# Nanobody design against a putative restriction endonuclease domain-containing protein from Sphingomonas

Target sequence: MGNEQALAIHREPVVHRITVEEFLALDEAGFFKDVGRVELIDGEIFEMAPLHVPHARTLMQLTIAVGLAADAVAEIEALTPVSARLDPHSLPEADIVLALKDDTDQDFVTAATVRLVVEVSASSLRHDLGRKLRLYARTGVPEYWVADVAGRRILCFHAPEDEAYTAQTEFAFGDTIAAVTIPDLVVDTARLS

Starting nanobody, numbered sequentially along the chain: QVQLVESGGGMVQPGGSLRLSCAASGFTFEDYRSSWVRRAPGKGPEWVSTIYDIEYFIYYADSVKGRFTISRDNAKNTLYLQMNSLKPEDTALYYCARGADDDDGDHKKIYWGQGTQVTVSS

Predicted starting complex, target first:
Amino acid sequence: MGNEQALAIHREPVVHRITVEEFLALDEAGFFKDVGRVELIDGEIFEMAPLHVPHARTLMQLTIAVGLAADAVAEIEALTPVSARLDPHSLPEADIVLALKDDTDQDFVTAATVRLVVEVSASSLRHDLGRKLRLYARTGVPEYWVADVAGRRILCFHAPEDEAYTAQTEFAFGDTIAAVTIPDLVVDTARLS
Amino acid sequence: QVQLVESGGGMVQPGGSLRLSCAASGFTFEDYRSSWVRRAPGKGPEWVSTIYDIEYFIYYADSVKGRFTISRDNAKNTLYLQMNSLKPEDTALYYCARGADDDDGDHKKIYWGQGTQVTVSS
């Protein structure tokens, strides 16, 4: 927090630490008109790159695999894509989310309902393993998977503590992956091979 | 480094005019959409206007349509907001904002200036 915190304080009264409510109000007013996907992380607004074919292919095949696996777990639903209200200043948009069923009128999933987040990373790997990983861990998302398209691997994180996950495993595309935190969730990624 | 520096604010009577400028540096200005956003005392950010880099797409908030004109000069790396027929409710700190780069790879965040104050009062 040292000197960097002092610099952040010096930047008042600039637009800083935008709330979810302010982000949604900007969106409703037209600030993001004709912009693709946007997300809010720790009060900062990020615009996501257009989807390219390798990303889209991997996302589609992984969505099918995760969706099929979710059918075996009655209390869980798979959503793609969906924004998650994780804290007052963060509304990330995740590629695939497994969440508890039963809140049909909510606009977004919440920290209380999210059980697994899966991000498919082509050009966004540093963002997904950096800022987004820290956010998911800090807000208590039990399990986080990152499909590294270029590396053809899936990094699986669990046991969140502060801004990190204390446990990590790596799988290759094509492997069968049993979720650590969701009993009976077994994802066959053969479609990615 | 990306920098956005607003200027041209000041005090003006209702019905008056001001022209705001935003000097951009540290990036290829012409490749990005640019926006004005304002924050009135005690309120959250309010979008004012956006100008895109291609096809001259220009959008305004309903509250300023017909009174404000956004423009850009790519040779000077400068964004403008011409504000006419100013009202007391236009009193705010005005920020320019740059849209994200879709080819950045690392960070695709929106960047903001520090703002310039506009005060409309008699």

All structures and binding outcomes here come from computed models of the complex, not from measurements.

## Arg33Val + Ala100Tyr + Ile110Asn

Problem: The starting nanobody is the template. Its Arg33 forms a salt bridge with target Glu47, Ala100 hydrogen-bonds to that glutamate through its backbone, and Ile110 rests against target Phe31, Ile45 and Glu47. What does replacing all three do?

Solution: The substitutions are predicted to be very harmful, and no reliable pose emerges. Lost hydrophobic contact or crowding near Glu47 could each contribute.

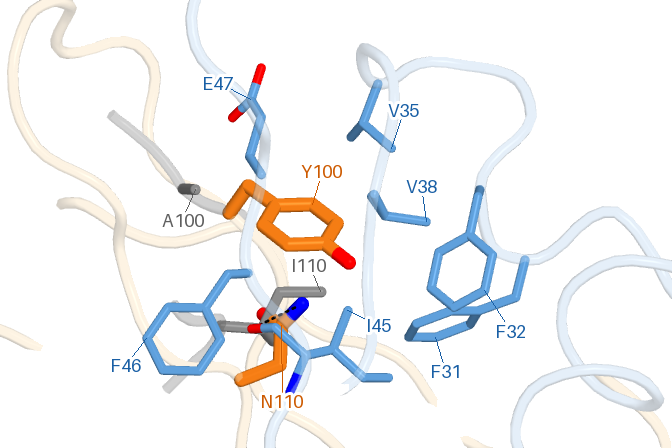
Ala100Tyr and Ile110Asn near target Phe31 and Glu47, with old side chains gray, new ones orange and target residues blue. In every panel, a dashed line is a polar contact in that particular model; only those that persist from model to model count as bonds in the text.

## Ser35Thr + Thr50Lys + Asp106Pro

Problem: Binder Ser35 lies against target Phe31, which Thr50 only grazes, while Asp106 brushes target Arg126 and His127. How does this candidate fare?

Solution: A much weaker binder is expected, with no dependable placement. Lysine may bring charge too near the aromatic ring, or proline may distort CDR3.

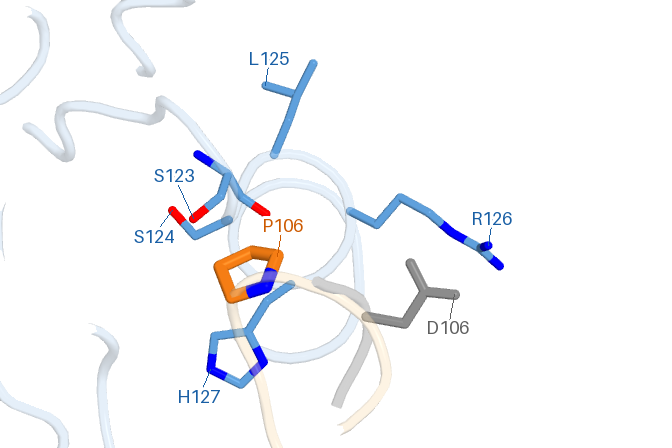
Asp106Pro laid onto the template's pose, near target Arg126 and His127.

## Arg33Asp + Lys108Met

Problem: Binder Arg33 pairs with target Glu47, and Lys108 bonds to it backbone to backbone. What follows when both positive charges go?

Solution: This is predicted to destabilize the complex greatly. The new contacts are uncertain, but a more negative surface plausibly suits Glu47 poorly.

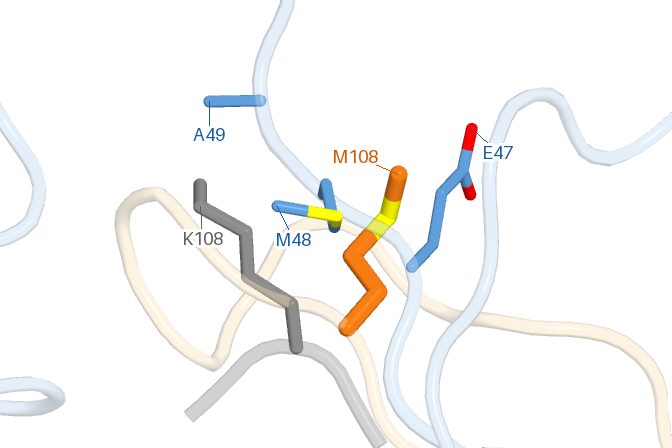
Lys108Met beside target Glu47, Met48 and Ala49.

## Ala100His + His107Glu + Ile110Met

Problem: Binder Ala100 and Ile110 both meet target Glu47, while His107 skims target Phe46 and Arg131. What happens to binding?

Solution: It is expected to be far weaker, and the model settles on no clear arrangement. Histidine may be too large at 100, though no substitution is tested alone.

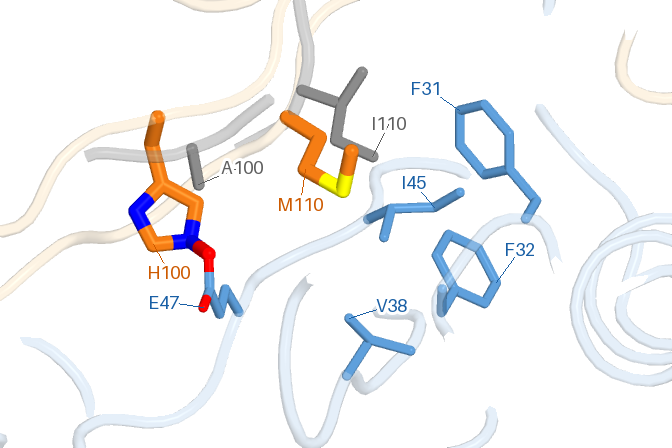
Ile110Met and Ala100His near target Phe31, Ile45 and Glu47.

## Gly99His + Ile110His

Problem: Binder Gly99 scarcely reaches target Glu47, and Ile110 contacts target Phe31 and Ile45. What do two histidines do here?

Solution: They are predicted to be very harmful, leaving no trustworthy pose. A polar ring at 110 probably matches its hydrophobic neighbours poorly.

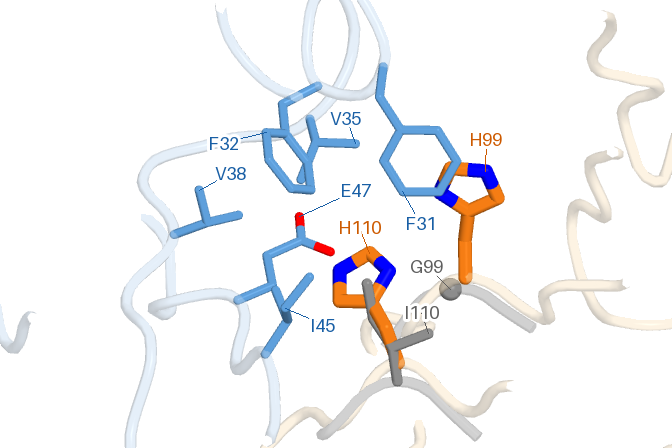
Ile110His and Gly99His near target Phe31, Ile45 and Glu47.

## Arg33Trp + Ala100Asp + Lys108Tyr

Problem: All three original binder residues engage target Glu47. How does the complex respond to their replacement?

Solution: Severe destabilization is predicted, without a credible binding geometry. Removing two positive charges while adding an acid near Glu47 is a likely cause.

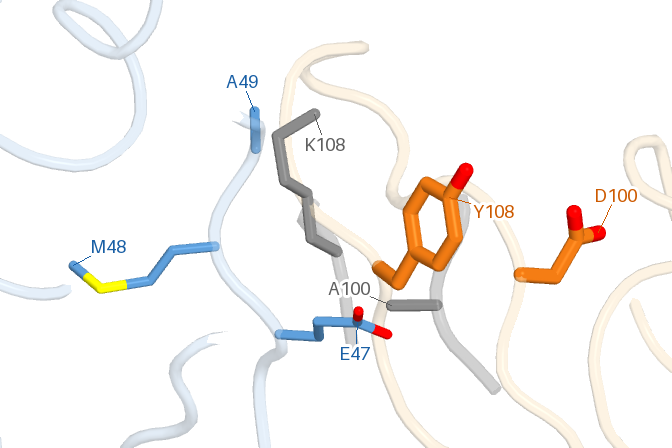
Lys108Tyr and Ala100Asp beside target Glu47, Met48 and Ala49.

## Arg33Trp + His107Val + Ile110Leu

Problem: Binder Arg33 contacts target Val35 and Glu47, His107 grazes target Phe46, and Ile110 leans on target Phe31. How does a more hydrophobic set compare?

Solution: This candidate is expected to be a much weaker binder. Its pose is unresolved, so contacts cannot explain why.

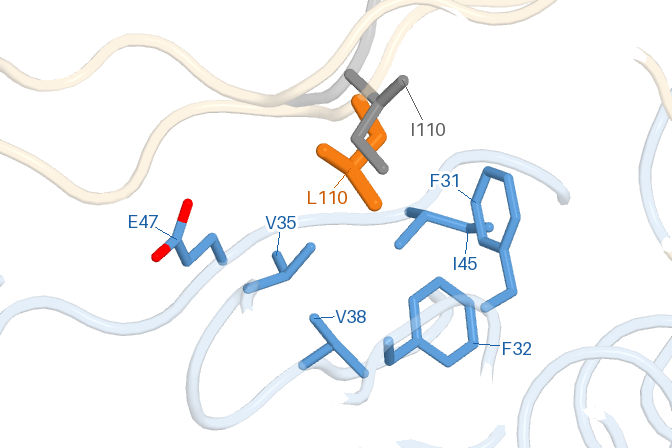
Ile110Leu among target Phe31, Phe32, Val35 and Ile45.

## Arg33Phe + Lys108Tyr + Lys109Arg

Problem: Binder Arg33 and Lys108 hold target Glu47, while Lys109 pairs with target Glu44 and lies along Phe46. What is the combined effect?

Solution: The set is predicted to be very harmful and yields no reliable structure. Lost positive charge around Glu47 may again matter.

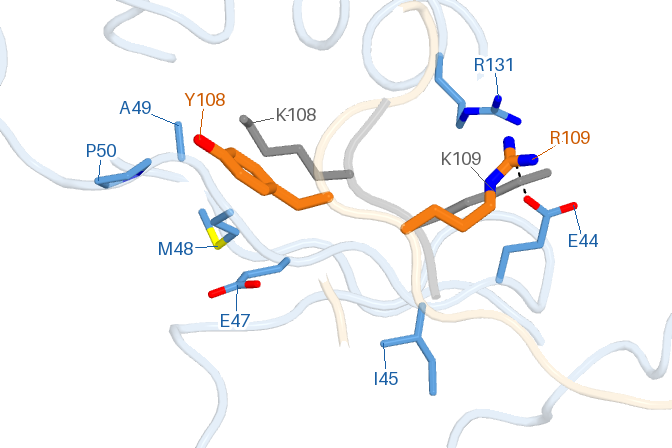
Lys108Tyr and Lys109Arg near target Glu44 and Glu47.

## Asp106Ser + Lys108Arg

Problem: Binder Asp106 lightly touches target Arg126 and His127, and Lys108 shares a backbone hydrogen bond with target Glu47. What do serine and arginine change?

Solution: They are predicted to stabilize the complex, and this candidate becomes the template. Arg108 keeps the backbone bond, adds another hydrogen bond to Glu47's backbone and lies against target Glu47, Met48 and Ala49. Ser106 only brushes target Ser123, so arginine seems the likelier contributor, though it is not isolated.

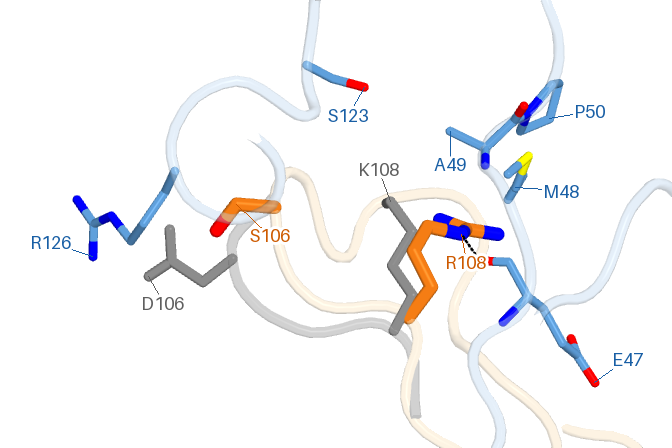
Lys108Arg and Asp106Ser near target Glu47, Met48, Ala49 and Ser123.

## Tyr52Asp + Gly105Gln + Arg108Tyr

Problem: Binder Tyr52 hydrogen-bonds to the backbone of target Lys33, Gly105 skims target Ser123, and Arg108 spans target Glu47 to Ala49. How does this candidate compare?

Solution: Far weaker binding is expected, with no convincing pose. Losing the hydrogen bonds from the Tyr52 and Arg108 side chains could account for it.

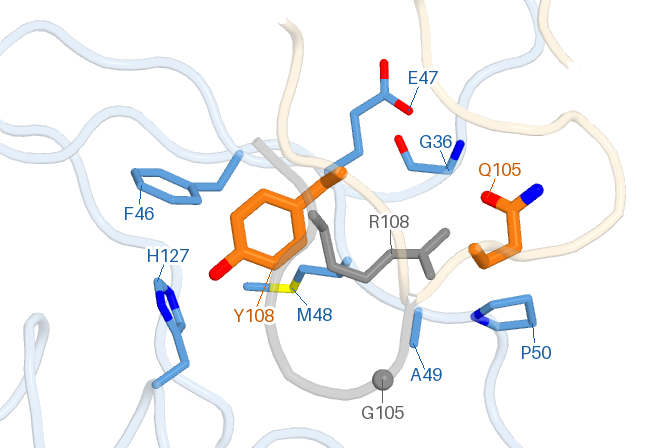
Arg108Tyr and Gly105Gln laid onto the template's pose, near target Glu47, Met48 and Ala49.

## Gly105Leu + Ser106Gln + Arg108Val

Problem: Binder Gly105 and Ser106 just reach target Ser123, while Arg108 grips target Glu47. What results from replacing them?

Solution: The change is predicted to be harmful. Val108 retains only the backbone bond, and Leu105 and Gln106 make glancing contacts. Binder His107 gains contact with target Met48, apparently too little to replace arginine's interactions.

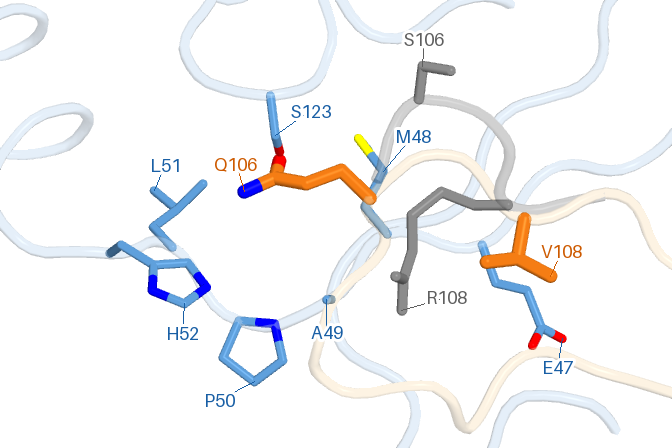
Arg108Val and Ser106Gln near target Glu47, Ala49 and Ser123.

## Ser106His + His107Leu + Ile110Val

Problem: Binder Ser106 and His107 make marginal contacts, whereas Ile110 sits against target Phe31, Ile45 and Glu47. What do these substitutions do?

Solution: They are predicted to be harmless but bring no clear gain, so the template stays. His106 has no lasting contact, and Leu107 grazes target Arg131. Val110 loses Phe31 but keeps its other contacts, including a backbone bond to Ile45, which may suffice.

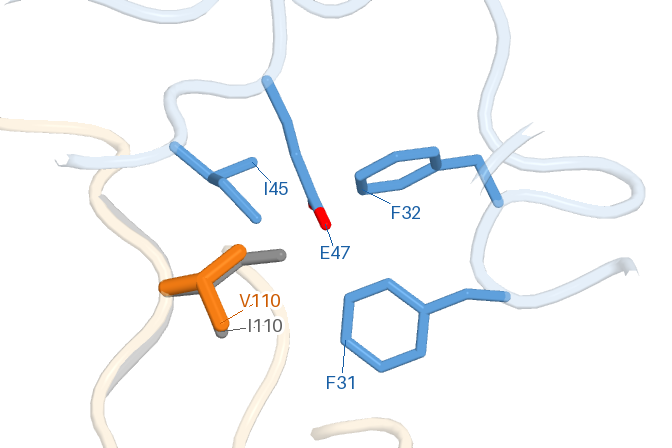
Ile110Val near target Phe31, Ile45 and Glu47.

## Asp101Tyr + His107Ile + Ile110Phe

Problem: Binder Asp101 has no stable target contact, His107 skims target Phe46 and Arg131, and Ile110 meets target Phe31, Ile45 and Glu47. How does this combination fare?

Solution: A stronger binder is expected, and all three substitutions enter the template. Phe110 keeps the Ile45 backbone bond and contacts target Phe31, Phe32, Val35 and Ile45. Ile107 settles against target Phe46 and His127, while Tyr101 stays unengaged.

Target Glu47 loses its Arg33 salt bridge and Ala100 contacts but gains a hydrogen bond from binder Tyr32. Fuller hydrophobic packing probably outweighs the losses.

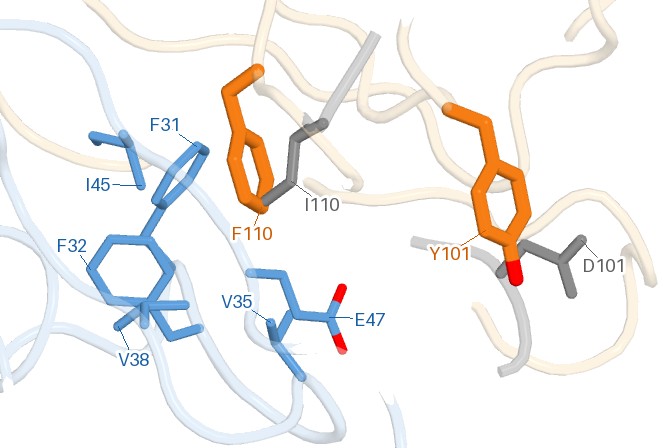
Ile110Phe and Asp101Tyr, with target Phe31, Phe32, Val35 and Ile45.

## Gly99Lys

Problem: Binder Gly99 now has no persistent target contact. What does a long, positive side chain do here?

Solution: Lysine is predicted to be helpful and joins the template. It lies against target Glu47 and forms a salt bridge, the likely source of the gain. Binder Asp102 also pairs with target Arg131 and Asp104 meets target Arg126, while a few contacts, including Tyr32's hydrogen bond, disappear.

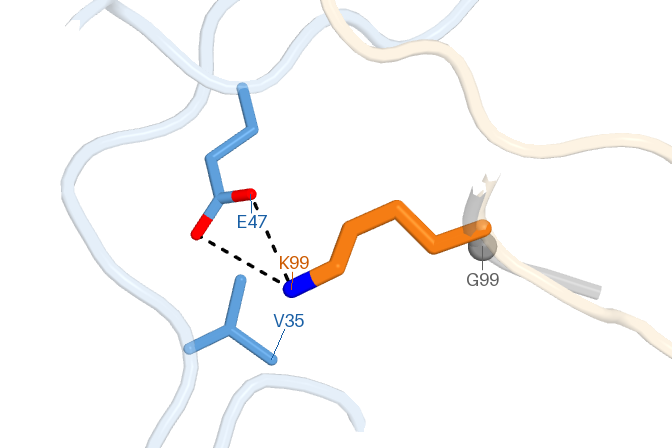
Gly99Lys near target Val35 and Glu47.

## Tyr32Pro + Arg33Phe + Arg108Lys

Problem: Binder Tyr32 is now unengaged, Arg33 touches target Val35 and bonds to the backbone of target Phe31, and Arg108 forms a salt bridge with target Glu47. What follows from changing all three?

Solution: The substitutions are predicted to stabilize the complex and are kept. Phe33 covers Phe31 and Val35, Pro32 makes no lasting contact, and Lys108 retains only the backbone bond. Binder Asp31 ends up near Glu47, a possible repulsion.

Phe33 also appears in an earlier, poorly rated candidate. It may suit this one because Lys99 now pairs with Glu47 and position 108 stays positive.

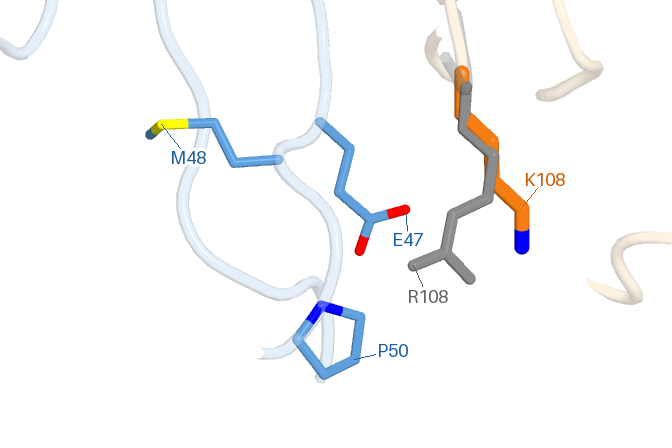
Arg108Lys beside target Glu47, Met48 and Pro50.

## What this target wants

The best design carries Tyr32Pro + Arg33Phe + Gly99Lys + Asp101Tyr + Asp106Ser + His107Ile + Ile110Phe and is expected to be a far stronger binder than the start.

Final sequence: QVQLVESGGGMVQPGGSLRLSCAASGFTFEDPFSSWVRRAPGKGPEWVSTIYDIEYFIYYADSVKGRFTISRDNAKNTLYLQMNSLKPEDTALYYCARKAYDDDGSIKKFYWGQGTQVTVSS

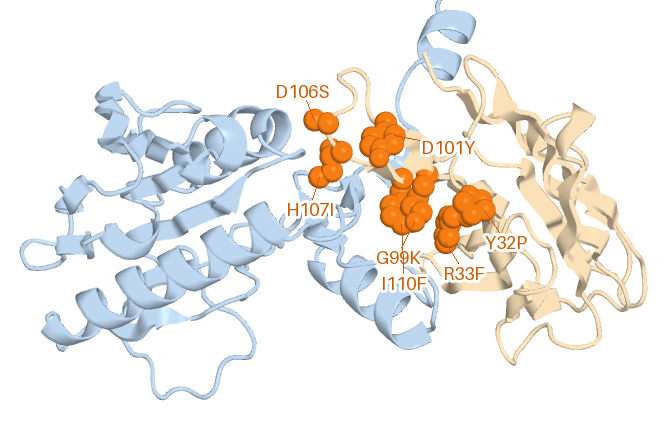
The final complex, with the target pale blue, the binder pale orange and side chains that differ from the start as orange spheres.

The predictions favor enclosing target Phe31 and its hydrophobic neighbours with phenylalanines at binder positions 33 and 110, supported by framework Val37, Trp47 and Trp112. Binder Ile107 covers target Phe46, while Tyr52 and Tyr59 hydrogen-bond to target Lys33 and Asp34.

They also favor complementary charges: binder Lys99 with target Glu47, Lys109 with Glu44, and Asp102 with Arg131. Binder positions 108 and 110 hold the target strand through backbone bonds, with lysine or arginine preferred at 108.

They disfavor candidates that strip positive charge from around Glu47, enlarge binder Ala100 or put polar side chains at 110. Only Gly99Lys is tested alone, so the other preferences remain inferences.